# Designing a minibinder against an actinomycete ABM domain-containing protein

The target is an ABM domain-containing protein from Actinomycetes.

Target sequence: MSAEASKGEVVVVTRFKVDPANIEELKAKHDSLVSALRPVASGPREAELGRVDDQTWAVVWRWDTAEQLRTAQQNAQSIPEVAAAFALISDVSGEAVEVAQRV

Starting binder sequence: SEEEVEAIVEKIMDFLKPYADIFDDYDDFRRALRNQVQLARSQGYDLEESVRKILRGMERMLLRAISSMPDPEKAREKARRVREVFREIL

Co-folded model of the target and the binder:
């Protein structure tokens, strides 16, 4: 209870390029992906899709622990919604950020 | 390495090229495959195992799209063909 700083909590930031004409489809595919993933992976706890500039966007997914994330990502590889979303984007990069402080 | 990712993707797509009629969009399939393999590499996962899982998911994606075809006999034949092709590569 007193460990509110959620030791082991991880935020995954995935950045990519997407054609502006495909943004509404990307939002729909992201929604479908998160909906398909949550029953199987017990997460992500929160999932956000945000804009960096006209062609560069990012998804920010929050996970309770690194172990949960690791298991979910391995299981997610075979989910068809993943392939559908990745067909829309390019120049994909991602990083996992361990949460050290929450204020 | 990025060279390893490109070699894996090229090998898979070269195998699939004669069966291009199973795809709605060959370039979309290639892009999705590359993105997923590249992400798996960046996360340090075993690429051989990851590629098998990724291809299973992509097969499922194709089968889902086929299931919405208006002609059910043609859909069943195409689904059988998709499963046969992916069985050989998996």
């Amino acid at each position: 209870m007193s460990a509110e700083a959620s030791k082991g909590e991880v935020v995954v930031v995935t950045r990519f390029k997407v054609d502006p004409a495909n943004i509404e489809e990307l939002k729909a595919k992201h929604d479908s992906l998160v909906s398909a993933l949550r029953p199987v992976a017990s997460g992500p706890r929160e999932a956000e899709l945000g804009r960096v500039d006209d062609q560069t966007w990012a998804v920010v997914w929050r996970w309770d622990t690194a172990e949960q994330l690791r298991t979910a990502q391995q299981n997610a590889q075979s989910i068809p919604e993943v392939a559908a979303a990745f067909a829309l984007i390019s120049d994909v990069s991602g990083e996992a950020v361990e949460v050290a402080q929450r204020v | 390495s990025e060279e390893e990712v490109e070699a894996i993707v090229e090998k898979i797509m070269d195998f699939l090229k004669p069966y291009a009629d199973i795809f709605d969009d060959y370039d979309d399939f290639r892009r999705a495959l590359r993105n997923q393999v590249q992400l798996a590499r960046s996360q340090g996962y075993d690429l051989e195992e990851s590629v098998r899982k990724i291809l299973r998911g992509m097969e499922r994606m194709l089968l889902r799209a086929i299931s919405s075809m208006p002609d059910p006999e043609k859909a069943r034949e195409k689904a059988r063909r998709v499963r046969e092709v992916f069985r050989e590569i998996l």

However plausible they look, all structures and binding effects described here are computed, and none is measured.

## Round 1: S50K

S50, on binder helix 3, hydrogen-bonds to target Q77. The S50K edit is predicted to compromise affinity severely. No reliable bound arrangement emerges, possibly because a long, charged lysine cannot fit where serine makes a short polar contact. The starting design remains the running best.

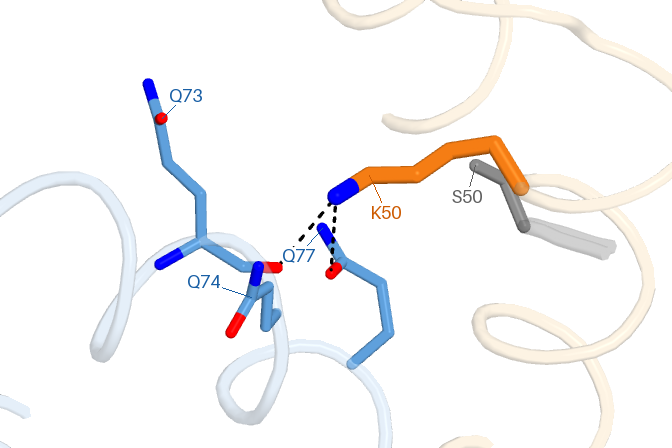
S50K beside target Q73, Q74 and Q77, with the old side chain gray, the new one orange and target residues blue. Only one of the repeated predictions is pictured each time, with dashes for its possible hydrogen bonds; some don't hold up in repeat predictions, and the text doesn't count them.

## Round 2: I54S/R60Q

On binder helix 3, I54 grazes target Q77, while R60 hydrogen-bonds to target S78 and rests against P80. Carrying I54S/R60Q, the binder is predicted to bind less readily, and both edits are dropped.

S54 still grazes Q77, and Q60 keeps P80 but loses the bonds to S78. Binder D28 gains contact with target A87, while binder Q36 loses target A83. Serine may weaken the hydrophobic support beneath the helix, though either edit could be responsible.

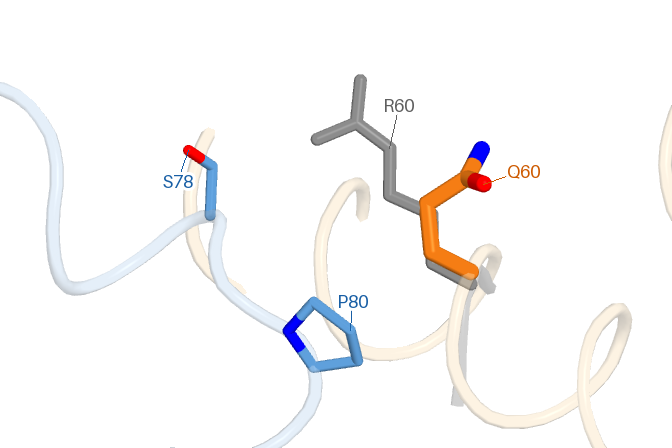
R60Q beside target S78 and P80.

## Round 3: A32R

A32R puts arginine on binder helix 2, where alanine nestles against target A83, F86 and A87. The predicted outcome for binding is a steep decline. The binder cannot be placed with confidence, which suggests that this nonpolar patch has no room for a large, charged side chain. A32 stays.

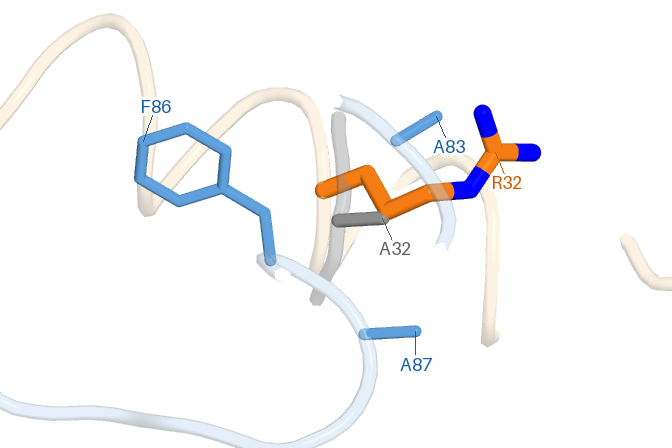
A32R beside target A83, F86 and A87.

## Round 4: I54F

I54, on binder helix 3, makes only glancing contact with target Q77. The I54F edit sharply compromises predicted affinity and is discarded.

F54 reaches target A83, but binder Q36 trades target V82 and A83 for Q77, and binder R60 loses target P80. Binder D28 and N35 gain contact with target A87 and I89, respectively. The ring probably crowds its neighbors, so its new contact comes at their expense.

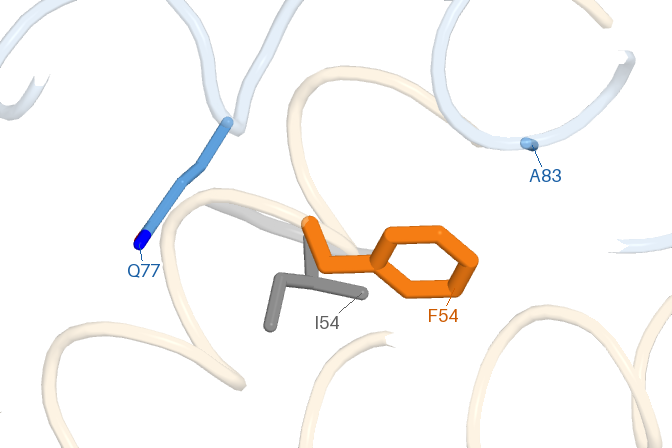
I54F beside target Q77 and A83.

## Round 5: D28A/Q36L

On binder helix 2, D28 brushes target A87, and Q36 lies against target V82, A83 and F86. With D28A/Q36L, the binder is expected to bind more readily, and this design becomes the running best.

A28 and L36 touch the same residues as their predecessors. Leucine plausibly suits the hydrophobic patch better, since it fills a similar space without burying a polar amide. Neither edit is tested alone, however, so the credit belongs to the pair.

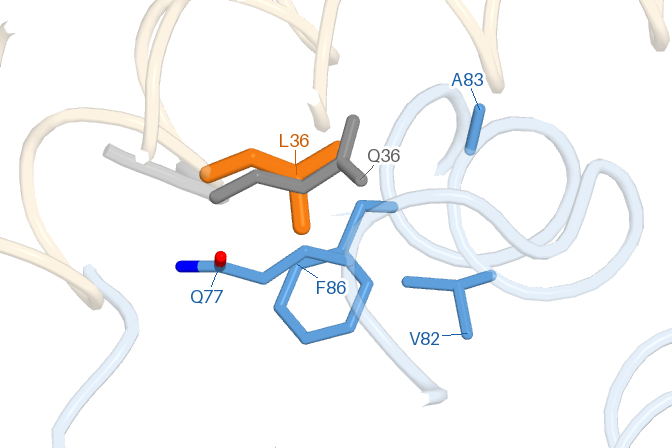
Q36L beside target Q77, V82, A83 and F86.

## Round 6: A32V

A32V enlarges the helix 2 alanine that now sits against target F86 and A87. The computed outcome for binding is a decline, so alanine is retained.

V32 adds target A83, but the binder shifts. Its L39 reaches target V92 and S93, and its S42 also meets S93. Meanwhile, its L36 leaves target V82 and A83, and its S50 loses the bond to target Q77. Together with A32R, this suggests a tight size limit.

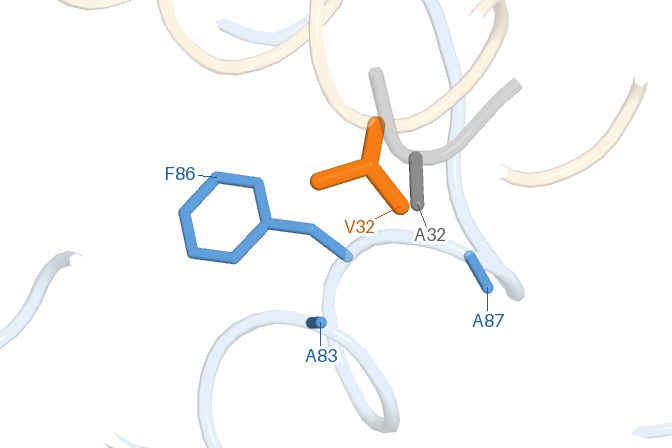
A32V beside target A83, F86 and A87.

## Round 7: L36P/R60Q

Binder L36 covers target V82, A83 and F86, while binder R60 bonds to the backbone of target S78 and leans on P80. The L36P/R60Q edits are predicted to compromise affinity heavily, and neither is kept.

No trustworthy complex results. Proline lacks the backbone amide hydrogen that a helix relies on, making distortion of helix 2 a likely cause, although its effect cannot be separated from that of R60Q.

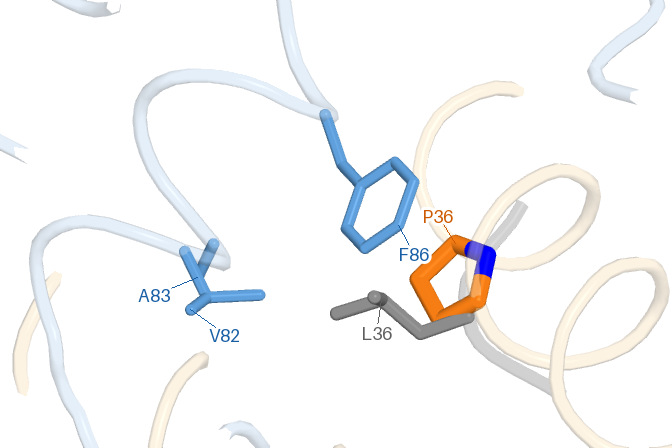
L36P beside target V82, A83 and F86.

## Round 8: A28K

A28, on binder helix 2, only skims target A87. Given A28K, the binder is predicted to bind about as before, and the running best keeps alanine.

K28 brushes target E25, A87 and L88, while binder A32 loses target F86. The lysine forms no salt bridge with E25 and probably remains largely in solvent.

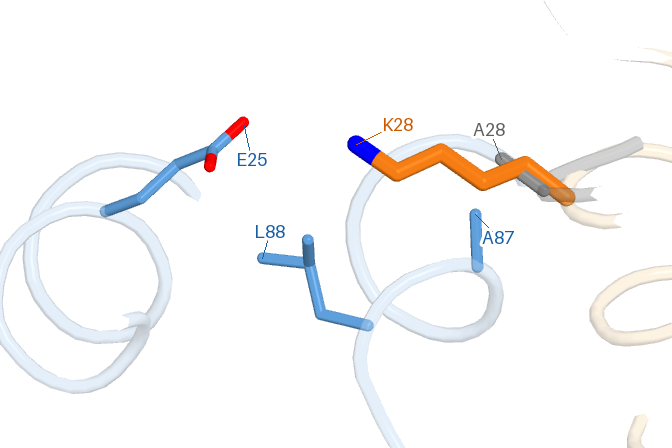
A28K beside target E25, A87 and L88.

## Round 9: G57A

G57A adds a methyl group to binder helix 3, where glycine lightly touches target Q77, S78, I79 and P80. The outcome is a large decline in predicted binding, and glycine stays.

A57 presses on target S78, while binder N35 loses target V92 and binder L36 loses target V82. Although alanine generally favors helices, even a methyl group here seems enough to wedge the surfaces apart.

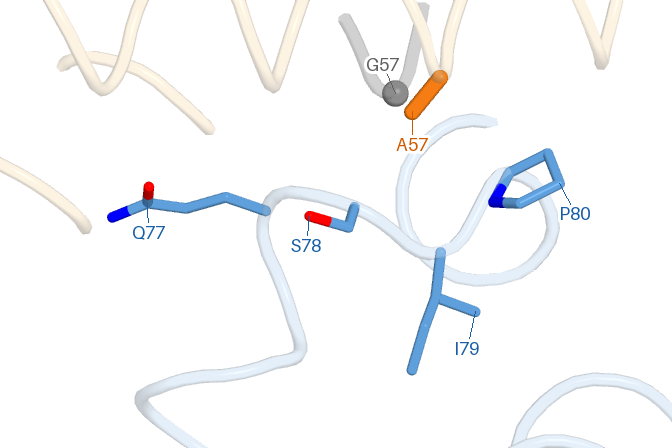
G57A beside target Q77, S78, I79 and P80.

## Round 10: R31Y/K53H

R31, on binder helix 2, hydrogen-bonds to the backbone of target A87, and K53, on helix 3, lies along target Q77. The R31Y/K53H edits greatly compromise modelled affinity and are set aside.

The bound position is too uncertain to assign contacts. Rigid rings may be unable to match the reach of these flexible side chains, but neither edit can be singled out.

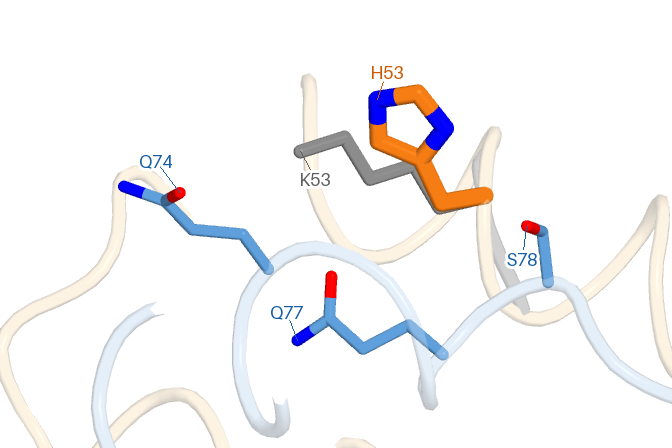
K53H beside target Q74, Q77 and S78.

## Round 11: A65E

A65, on binder helix 3, has no persistent contact with the target. With A65E, the binder is predicted to bind more readily, and the edit joins the running best.

E65 makes no lasting contact either, and binder N35 loses target V92, so the contacts do not explain the gain. An effect on the binder's own charge balance is possible.

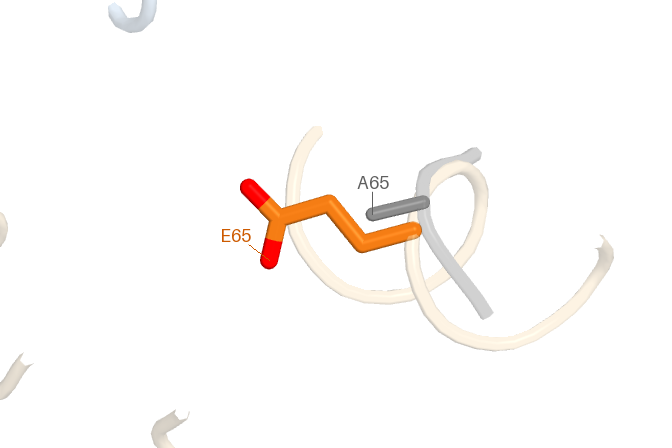
A65E, with no target residue near enough to draw.

## Round 12: L36F

L36F introduces a ring on binder helix 2, where leucine meets target V82, A83 and F86. The expected outcome for binding is a decline, and leucine is kept.

F36 adds target A76 and Q77, but the binder moves. Its Y45 no longer rests on target Q73, its S50 loses the bond to Q77, and its E2 approaches the like-charged target D91. Binder A32 trades target A87 for A83, while binder R31 settles against A87. The extra bulk appears to disturb the wider fit.

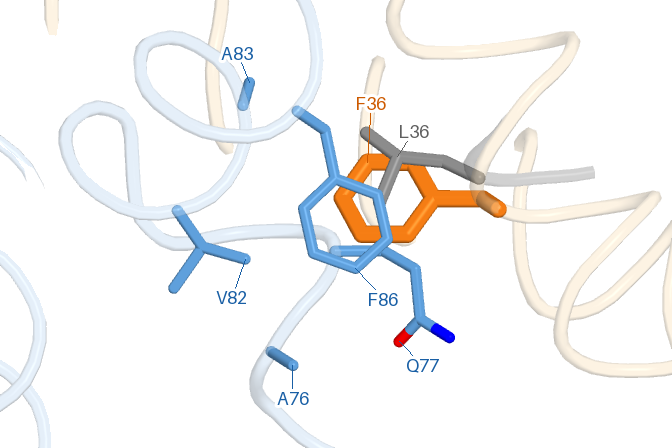
L36F beside target A76, Q77, V82, A83 and F86.

## Round 13: R60E

R60, on binder helix 3, bonds to the backbone of target S78 and rests on P80. The R60E edit boosts predicted affinity and is carried forward.

E60 keeps P80 without the hydrogen bond, and binder L36 loses target V82, so the contacts alone do not account for the improvement. Glutamate might steady the helix by pairing with binder R64, one turn away. The S78 bond appears dispensable, which casts suspicion on the partner edits of R60Q in rounds 2 and 7.

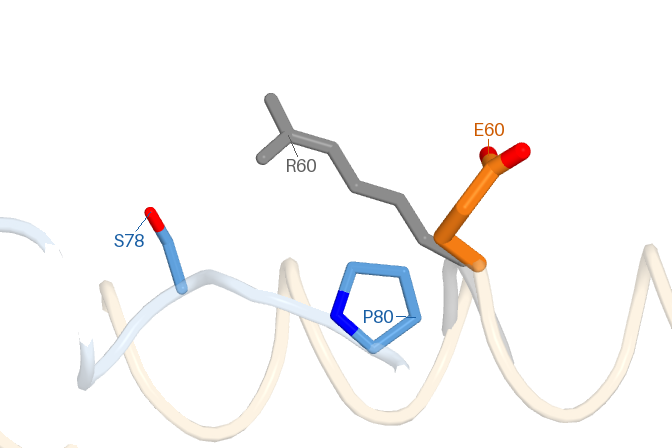
R60E beside target S78 and P80.

## Round 14: Y45H

Y45, in the loop between binder helices 2 and 3, hydrogen-bonds to target Q73 and the R70 backbone, and lies against Q73 and Q74. Bearing Y45H, the binder is predicted to bind much as before, so the running best is unchanged.

H45 only grazes target Q73, Q74 and Q77. The tyrosine's bonds may bring little net benefit because water can satisfy the same groups.

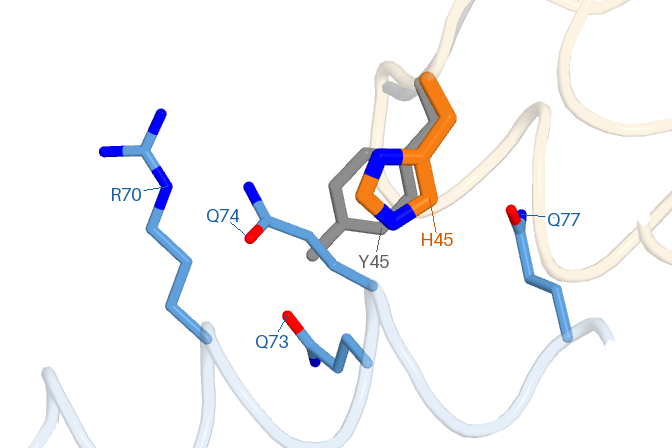
Y45H beside target R70, Q73, Q74 and Q77.

## Round 15: K53L

K53L replaces the helix 3 lysine that lies along target Q77. The predicted outcome for binding is a sharp decline, and lysine remains.

L53 still meets Q77, while binder Y45 loses target Q74, a small change for so large an effect. A flexible chain with a charged tip may suit these polar surroundings better than a branched hydrocarbon does.

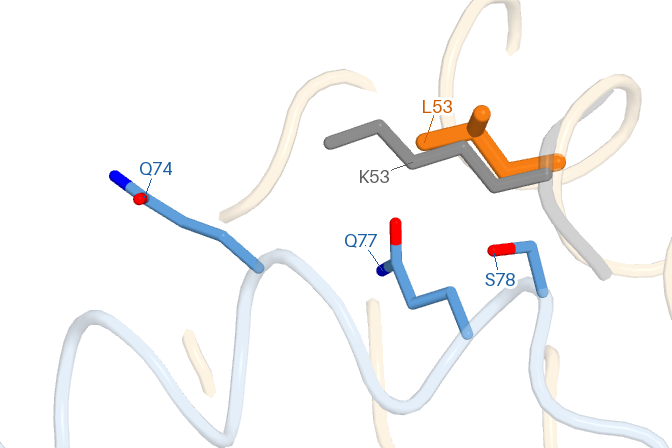
K53L beside target Q74, Q77 and S78.

## Round 16: A28L

A28, on binder helix 2, has only slight contact with target A87. The A28L edit is predicted to compromise affinity severely and is not adopted.

L28 still just skims A87, while binder L36 regains target V82 and binder Q43 loses target Q73. These changes do not clearly explain the drop. Since lysine is tolerated here, exposed hydrophobic bulk is a likelier problem than length.

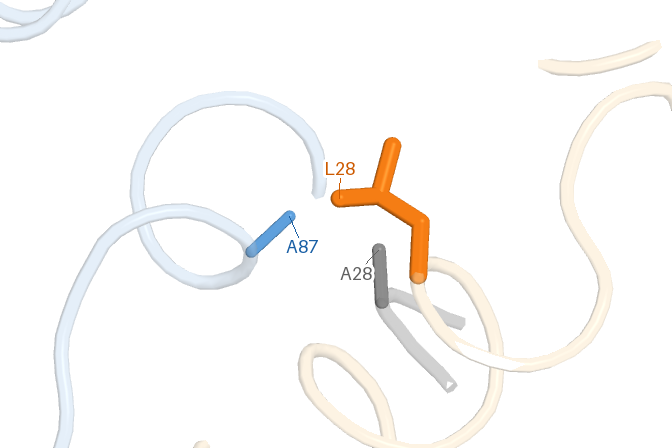
A28L beside target A87.

## The final design

The overall best carries D28A/Q36L/R60E/A65E. It is predicted to bind far better than the starting design, with a confidently modelled interface.

Final binder sequence: SEEEVEAIVEKIMDFLKPYADIFDDYDAFRRALRNLVQLARSQGYDLEESVRKILRGMEEMLLREISSMPDPEKAREKARRVREVFREIL

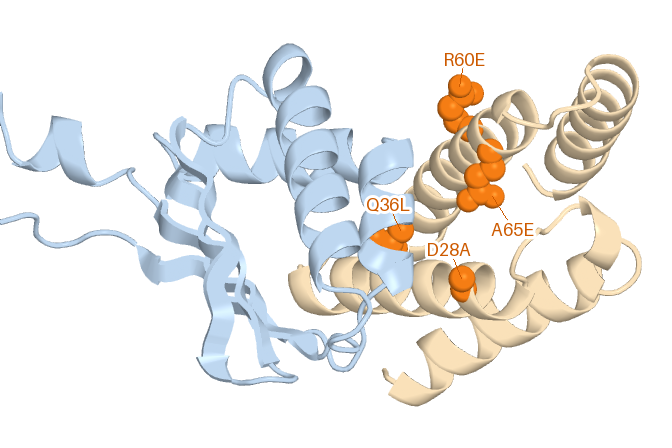
The final complex, with the target pale blue, the binder pale orange and side chains that differ from the start as orange spheres.

## What this target wants

The predictions favor a close, nonpolar fit against the target helix around A83, F86 and A87, supplied by binder A32, L36, L39 and M61. Size matters: alanine fares best at binder position 32, leucine beats phenylalanine at 36, isoleucine beats it at 54, and glycine beats alanine at 57.

Polar contacts surround this patch. Binder R31 and N35 bond to the target backbone at F86, A87 and I89, binder S50 and K53 engage target Q77, and binder R64 forms a salt bridge with target E81. Single edits support keeping serine at 50 and lysine at 53. Binder N35, L39, M61 and R64 are never edited, and R31 never alone, so their value is inferred from modelled contacts.

The predictions also favor glutamate at binder positions 60 and 65, and tolerate histidine at 45 and lysine at 28. They argue against leucine at 28, probably against proline within helix 2, and above all against added bulk where the helices meet, since a larger side chain can gain contacts of its own while costing its neighbors theirs.